# A nanobody against a DUF3310 domain-containing protein

The target, a DUF3310 domain-containing protein: MSKRSDLWDAFARSVRDHINDYTVPQYGDYPDDLLEEFSAENCVRAIEKYVRRYGKNSRPGQAQLDMLKIAHYASEAYRKMGEENG

The starting nanobody, numbered sequentially along its chain: QVQLQESGGGLVQAGGSLRLSCAASGSISSISTADWDRQAPGKQRELVATIYDNGSTEYADSVKGRFTISRDNAKNTVYLQMNSLKPEDTAVYYCNANVDLPGGPEHLYWGQGTQVTVSS

This is the structural model for those sequences.
């Protein structure tokens, strides 16, 4: 176990908590959710939009929350790219 | 659930104007960041205009000075005012927006698009 992976684990816990507390209640859950309808490209475009607004939010803490959203869309893009190749 | 619906598209002669609307329906508190994209036949989708949470705006070079994006949170609507239209502005225009929900976090939503056709 490394200190780098400990830092990742803490971040991943925050992503998981955001998914459970906010994303699933709003969008539904796999496999019957809105995200299942997204292509890998749609997920990448969502990431792009959050990257572009970095530094342009007026609400405290929103930039950090955007990183959780980027991580979630990245995991979905990764999963969907794996399905496209198989 | 939140849905975005575009309207205001149609056929217009070159030099004319249109105003597109993107209305958010459902239980929402406000719209924050919103974009208008467009896709012409045989071309990749391109970003046209953005309005950010802090109110700043950005435009594609091809529309700068002719198009204006705005947001009216009393009506939960984002607008694209398109002036001095050219045939090369012909495309399907899509909105997408981050929407704040009562008691929940902000989420990103997309509309289905509205056709704009500019005849010469």
């Amino acid at each position: 176990m490394s200190k780098r992976s400990d830092l990742w684990d803490a971040f991943a816990r925050s992503v998981r908590d955001h998914i459970n507390d906010y994303t699933v209640p709003q969008y539904g859950d796999y496999p019957d959710d809105l995200l299942e309808e997204f292509s890998a490209e749609n997920c990448v475009r969502a990431i792009e939009k959050y990257v572009r607004r970095y530094g342009k939010n007026s609400r405290p803490g929103q930039a950090q929350l955007d990183m959780l959203k980027i991580a979630h869309y990245a995991s979905e893009a990764y999963r969907k790219m794996g399905e496209e190749n198989g | 659930q939140v849905q975005l619906q575009e309207s205001g598209g149609g056929l217009v002669q070159a030099g004319g104007s249109l105003r597109l609307s993107c209305a958010a329906s459902g239980s929402i508190s406000s719209i924050s960041t919103a974009d208008w994209d467009r896709q012409a036949p045989g071309k990749q989708r391109e970003l046209v205009a953005t309005i950010y949470d802090n109110g700043s705006t950005e435009y594609a070079d091809s529309v700068k000075g002719r198009f204006t994006i705005s947001r009216d949170n009393a009506k939960n609507t984002v607008y694209l005012q398109m002036n001095s239209l050219k045939p090369e502005d012909t495309a399907v225009y899509y909105c997408n927006a981050n929407v704040d929900l009562p008691g929940g976090p902000e989420h990103l939503y997309w509309g289905q698009g509205t056709q704009v056709t500019v005849s010469s």

All structures and binding effects described here were computed, and none was measured at the bench.

## CDR2 and CDR3

The first variant, N54D, left predicted affinity about the same. The binder's Asn54, in CDR2, had rested against target Lys56 and shared a backbone hydrogen bond with it, whereas aspartate made no lasting contact. That interaction seemed dispensable, and the starting design remained the parent sequence.

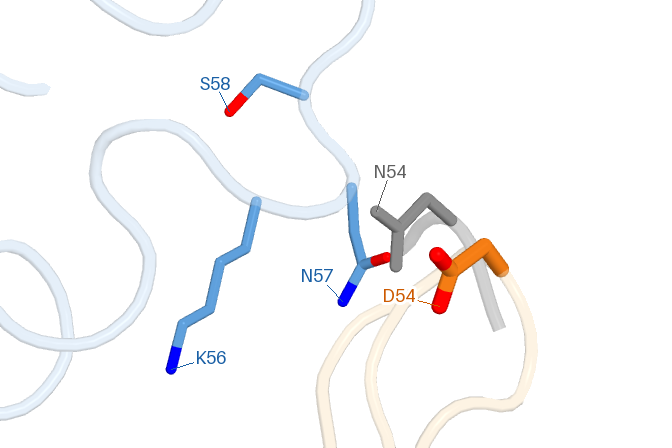
N54D beside target Lys56, Asn57 and Ser58, with the old side chain gray, the new one orange and target residues blue, as in the other close-ups. Dashes in these pictures mark polar contacts in a single prediction; the discussion ignores those that don't recur across predictions.

H107L, in CDR3, was predicted to boost binding. Histidine had lain against the target's Tyr22, Gln26 and Tyr27. Leucine kept only the latter two, while the binder's Trp110 also settled against Tyr27. A compact, nonpolar side chain may have suited this partly aromatic surface better than a polar ring. This variant became the parent sequence.

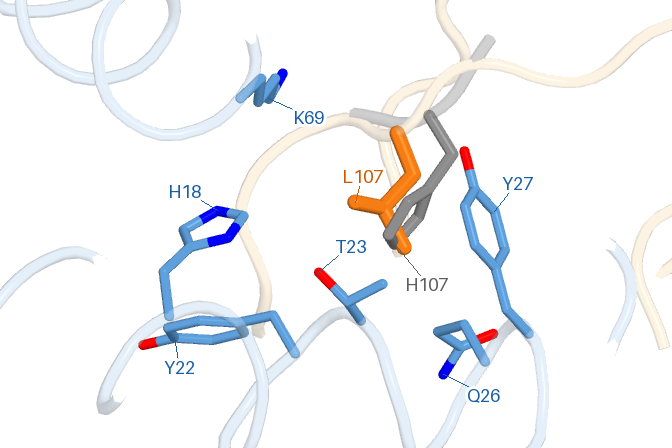
H107L among target residues including Tyr22, Gln26 and Tyr27.

With D100E, predicted affinity hardly moved. The binder's Asp100, in CDR3, had formed a salt bridge with target Arg59, and the longer glutamate formed the same one. The extra reach offered no apparent advantage, so aspartate stayed.

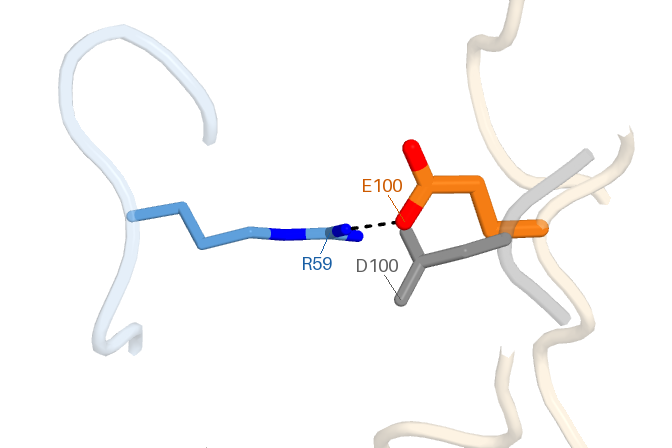
D100E next to target Arg59.

E58M, in CDR2, was likewise neutral for predicted binding. Glutamate's salt bridge to target Lys56 gave way to methionine lying against target Arg52. Either the two contacts were of similar value or neither mattered much. The edit was not kept.

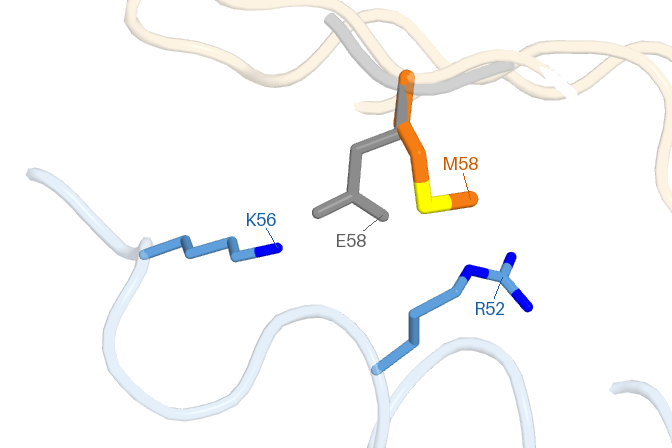
E58M with target Arg52 and Lys56.

D100S made no real difference to predicted affinity, and it too was set aside. Serine only grazed target Arg59, giving up aspartate's salt bridge. Since aspartate, glutamate and serine all fared alike, this charge pair probably contributed little, perhaps because water competed well for both partners.

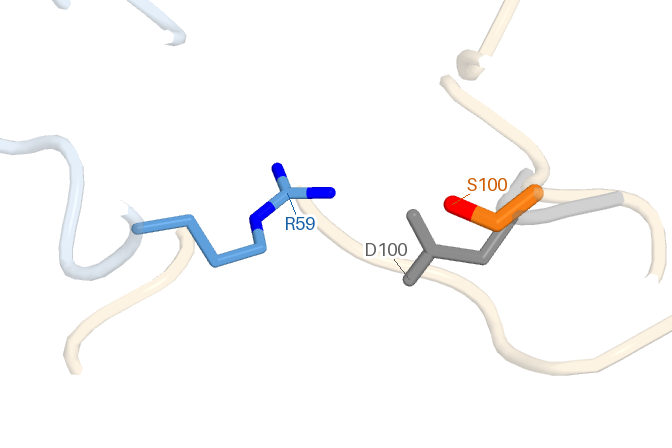
D100S next to target Arg59.

Predicted binding also held steady with G103Y. Glycine at this CDR3 position had scarcely reached target Tyr22, and the much larger tyrosine came no closer to a firm contact. The ring apparently found no surface to cover, and the parent sequence was unchanged.

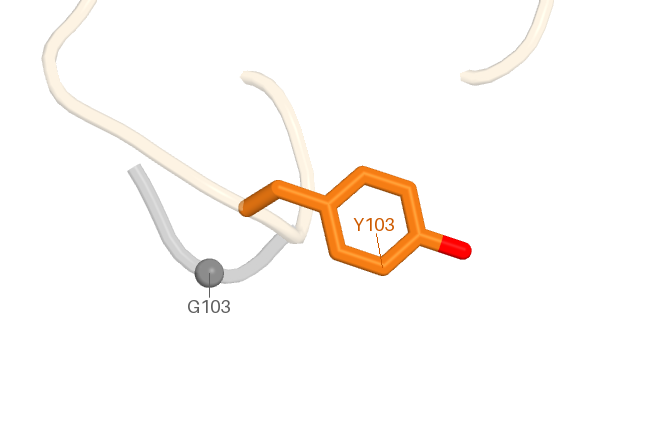
G103Y, with no target residue near enough to be drawn.

## Around the target's Lys49, Arg53 and Arg59

Predicted affinity was higher with T33D, in CDR1. Threonine had leaned on target Arg53 and hydrogen-bonded to it. Aspartate still leaned there, but formed salt bridges with both Arg53 and the target's Lys49, while the binder's Asp37 lost its own bridge to Lys49. A carboxylate placed between two positive side chains plausibly complemented this patch better than a neutral hydroxyl. The edit joined H107L in the parent sequence.

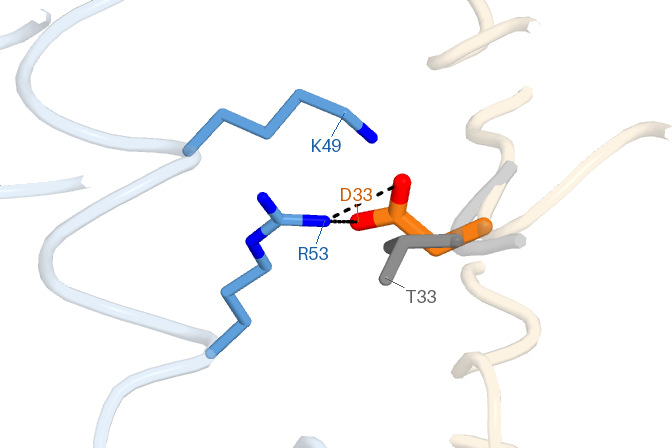
T33D with target Lys49 and Arg53.

N98Y, in CDR3, was predicted to diminish binding sharply. Asparagine had both touched and hydrogen-bonded to target Tyr50. Tyrosine pressed against Tyr50 and the target's Arg53 but lost the hydrogen bond, and the binder's Asp33 lost its salt bridge to Lys49. The bulky ring may have crowded a site that suited a small polar group. Asparagine was retained.

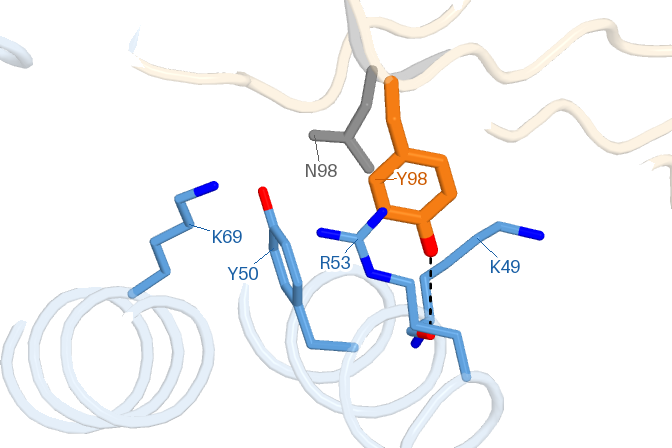
N98Y amid target Lys49, Tyr50, Arg53 and Lys69.

The CDR1 edit S32I raised predicted affinity. Serine had only skimmed the target's Arg53, Asn57 and Arg59, whereas isoleucine sat firmly against Arg59. Arginine has a hydrocarbon stem and a flat face beside its charge, and covering these may have outweighed the loss of the salt bridge from binder Asp53 to Arg59. The edit was carried forward.

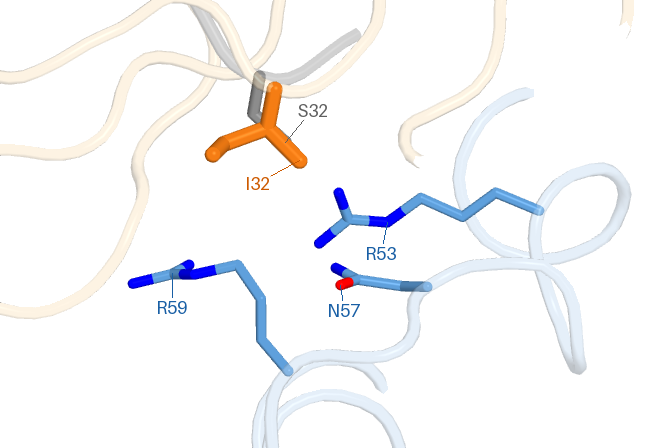
S32I near target Arg53, Asn57 and Arg59.

## The target's Tyr27 surface and its Lys49–Arg52 patch

Predicted affinity was far lower with L107W. Leucine had contacted target Gln26 and Tyr27, and tryptophan added Tyr22 and Thr23. Meanwhile, the binder's Tyr109 came away from target Tyr27 and Leu34, and its Trp110 also left Leu34. The large ring seemed to gain its contacts at its neighbors' expense, so leucine stayed.

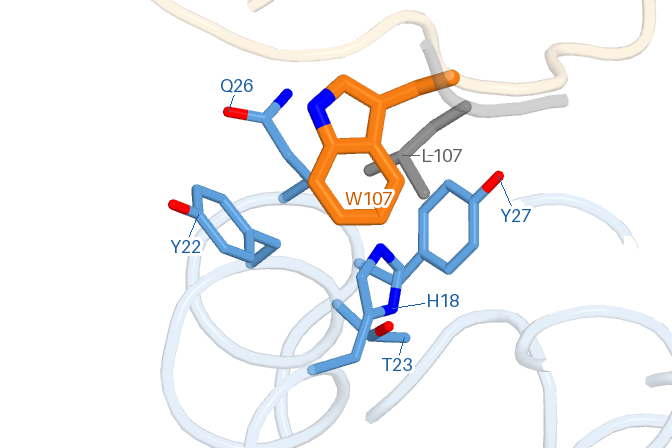
L107W against target His18, Tyr22, Thr23, Gln26 and Tyr27.

D35G, in CDR1, was predicted to diminish binding and was dropped. Aspartate had lain against target Lys49 and formed salt bridges with both it and Arg52, while glycine held no stable contact. The binder's Glu58 picked up a bridge to Arg52, apparently without making good the loss. As at position 33, an acid serving two positive residues appeared valuable.

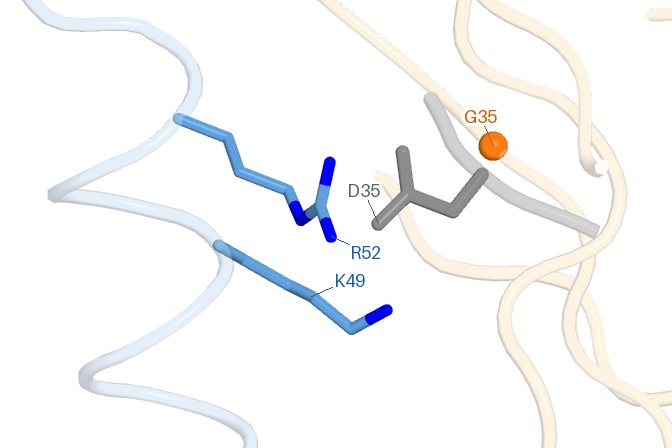
D35G with target Lys49 and Arg52.

Y109I, at the end of CDR3, brought a steep fall in predicted affinity. Tyrosine had rested on target Tyr27 and Leu34, but isoleucine made no persistent contact with the target. Hydrophobic character alone was thus insufficient, and the reach and flat shape of the ring probably mattered. The parent sequence kept its tyrosine.

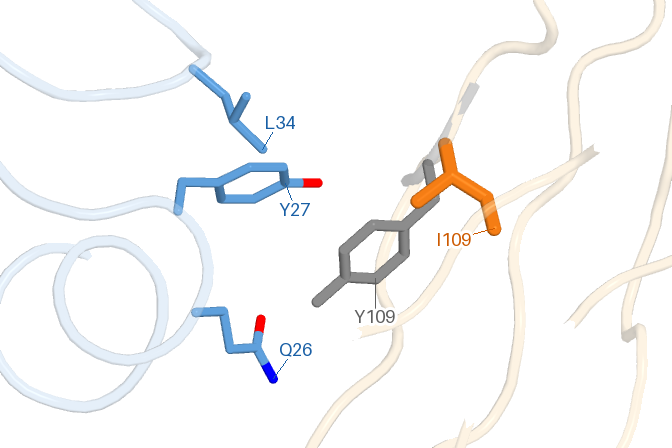
Y109I beside target Gln26, Tyr27 and Leu34.

## CDR3 along the target's Tyr22–Tyr27 helix

P105G was predicted to boost binding. Proline had sat against target His18 and Tyr22, and glycine merely brushed Tyr22. Next door, however, the binder's Glu106 gained a salt bridge to target Lys69, and its Leu107 reached target Thr23. Releasing proline's backbone constraint may have let these neighbors settle more favorably. The variant became the parent sequence.

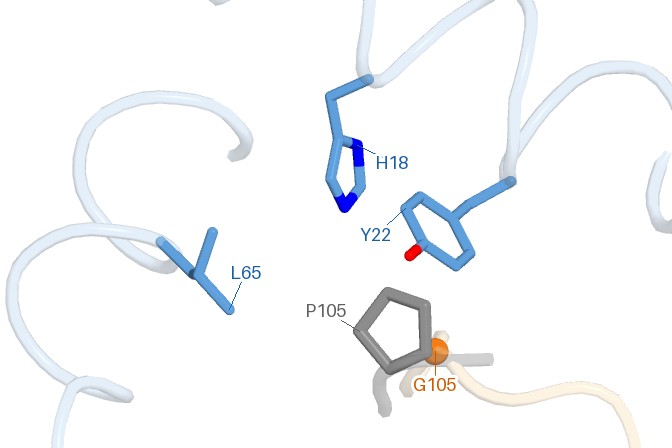
P105G near target His18, Tyr22 and Leu65.

Predicted affinity rose with L101P, which was also adopted. Leucine had lain against target Gln26, which proline hardly reached. Instead, the binder's Gly105 backbone and Tyr109 each gained a hydrogen bond to Gln26, and its Trp110 gained contact with target Tyr27. Proline may have steadied a useful loop shape, or removing leucine may have cleared access to Gln26.

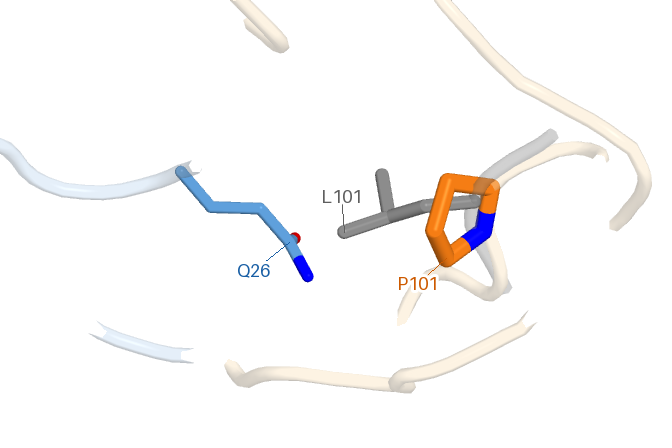
L101P next to target Gln26.

On this revised parent sequence, L107W was again predicted to diminish binding greatly and was not kept. Tryptophan retained leucine's contacts with target Thr23, Gln26 and Tyr27 and added His18 and Tyr22. Yet the hydrogen bond from binder Gly105 to Gln26 disappeared, as did the salt bridge from binder Glu106 to target Lys69. In both backgrounds, the extra bulk appeared to disturb the surrounding loop.

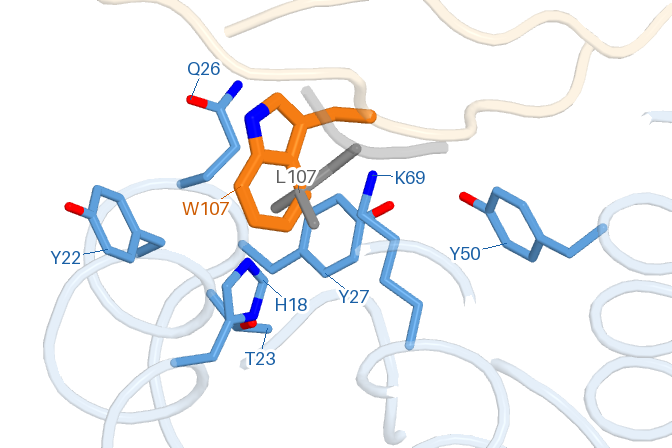
L107W among target residues including His18, Tyr22, Gln26, Tyr27 and Lys69.

L108V gave lower predicted affinity, and leucine was retained. Both residues hydrogen-bonded to target Tyr27 through their backbone and touched target Lys49, but valine exchanged the target's Ala46 for its Tyr73. The binder's Trp110 also lost contact with target Tyr27 and Leu34. The shorter side chain, branched close to the backbone, may have shifted how this stretch was seated.

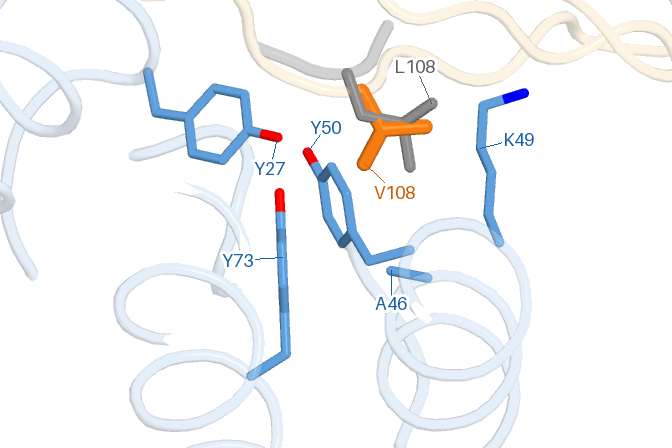
L108V surrounded by target Tyr27, Ala46, Lys49, Tyr50 and Tyr73.

## The complete interface

The best design overall carried S32I+T33D+L101P+P105G+H107L. Its predicted affinity was far higher than that of the starting nanobody, and its interface was modelled with confidence.

Its sequence: QVQLQESGGGLVQAGGSLRLSCAASGSISSIIDADWDRQAPGKQRELVATIYDNGSTEYADSVKGRFTISRDNAKNTVYLQMNSLKPEDTAVYYCNANVDPPGGGELLYWGQGTQVTVSS

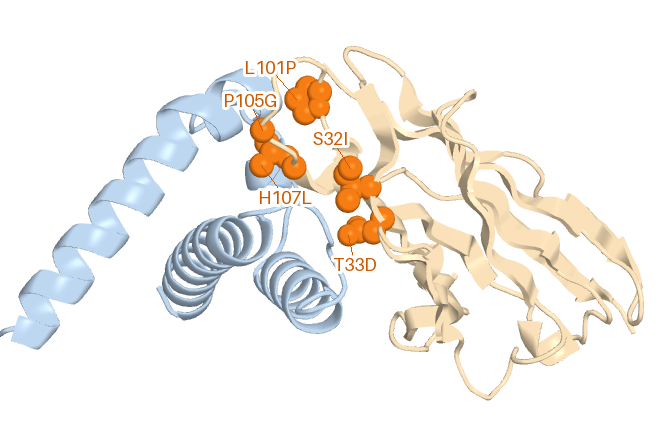
The whole final complex, with the target pale blue, the binder pale orange and the side chains that differ from the start as orange spheres.

## What this target wants from a binder

On the target's positive patch of Lys49, Arg52 and Arg53, the predictions favored aspartates at binder positions 33 and 35, each bridging two charges. They also favored nonpolar isoleucine at 32 against target Arg59, and small, polar asparagine at 98 to hydrogen-bond with target Tyr50. The lone salt bridges from binder positions 58 and 100 appeared replaceable. The binder's Glu106 paired with target Arg53, Arg59 and Lys69, but was never edited, so its importance remained untested.

On the surface around target Tyr27, Leu34 and Ala46, the predictions favored a close fit: leucines at binder positions 107 and 108 and tyrosine at 109, with the unedited Trp110 alongside. Proline at 101 and glycine at 105 seemed to help through the shape of CDR3, even though each gave up direct packing.

The predictions argued against large rings at binder positions 98 and 107, shorter branched side chains at 108 and 109, and removal of the acid at 35. Extra contacts at one position were a poor guide to predicted affinity when the neighboring residues lost theirs.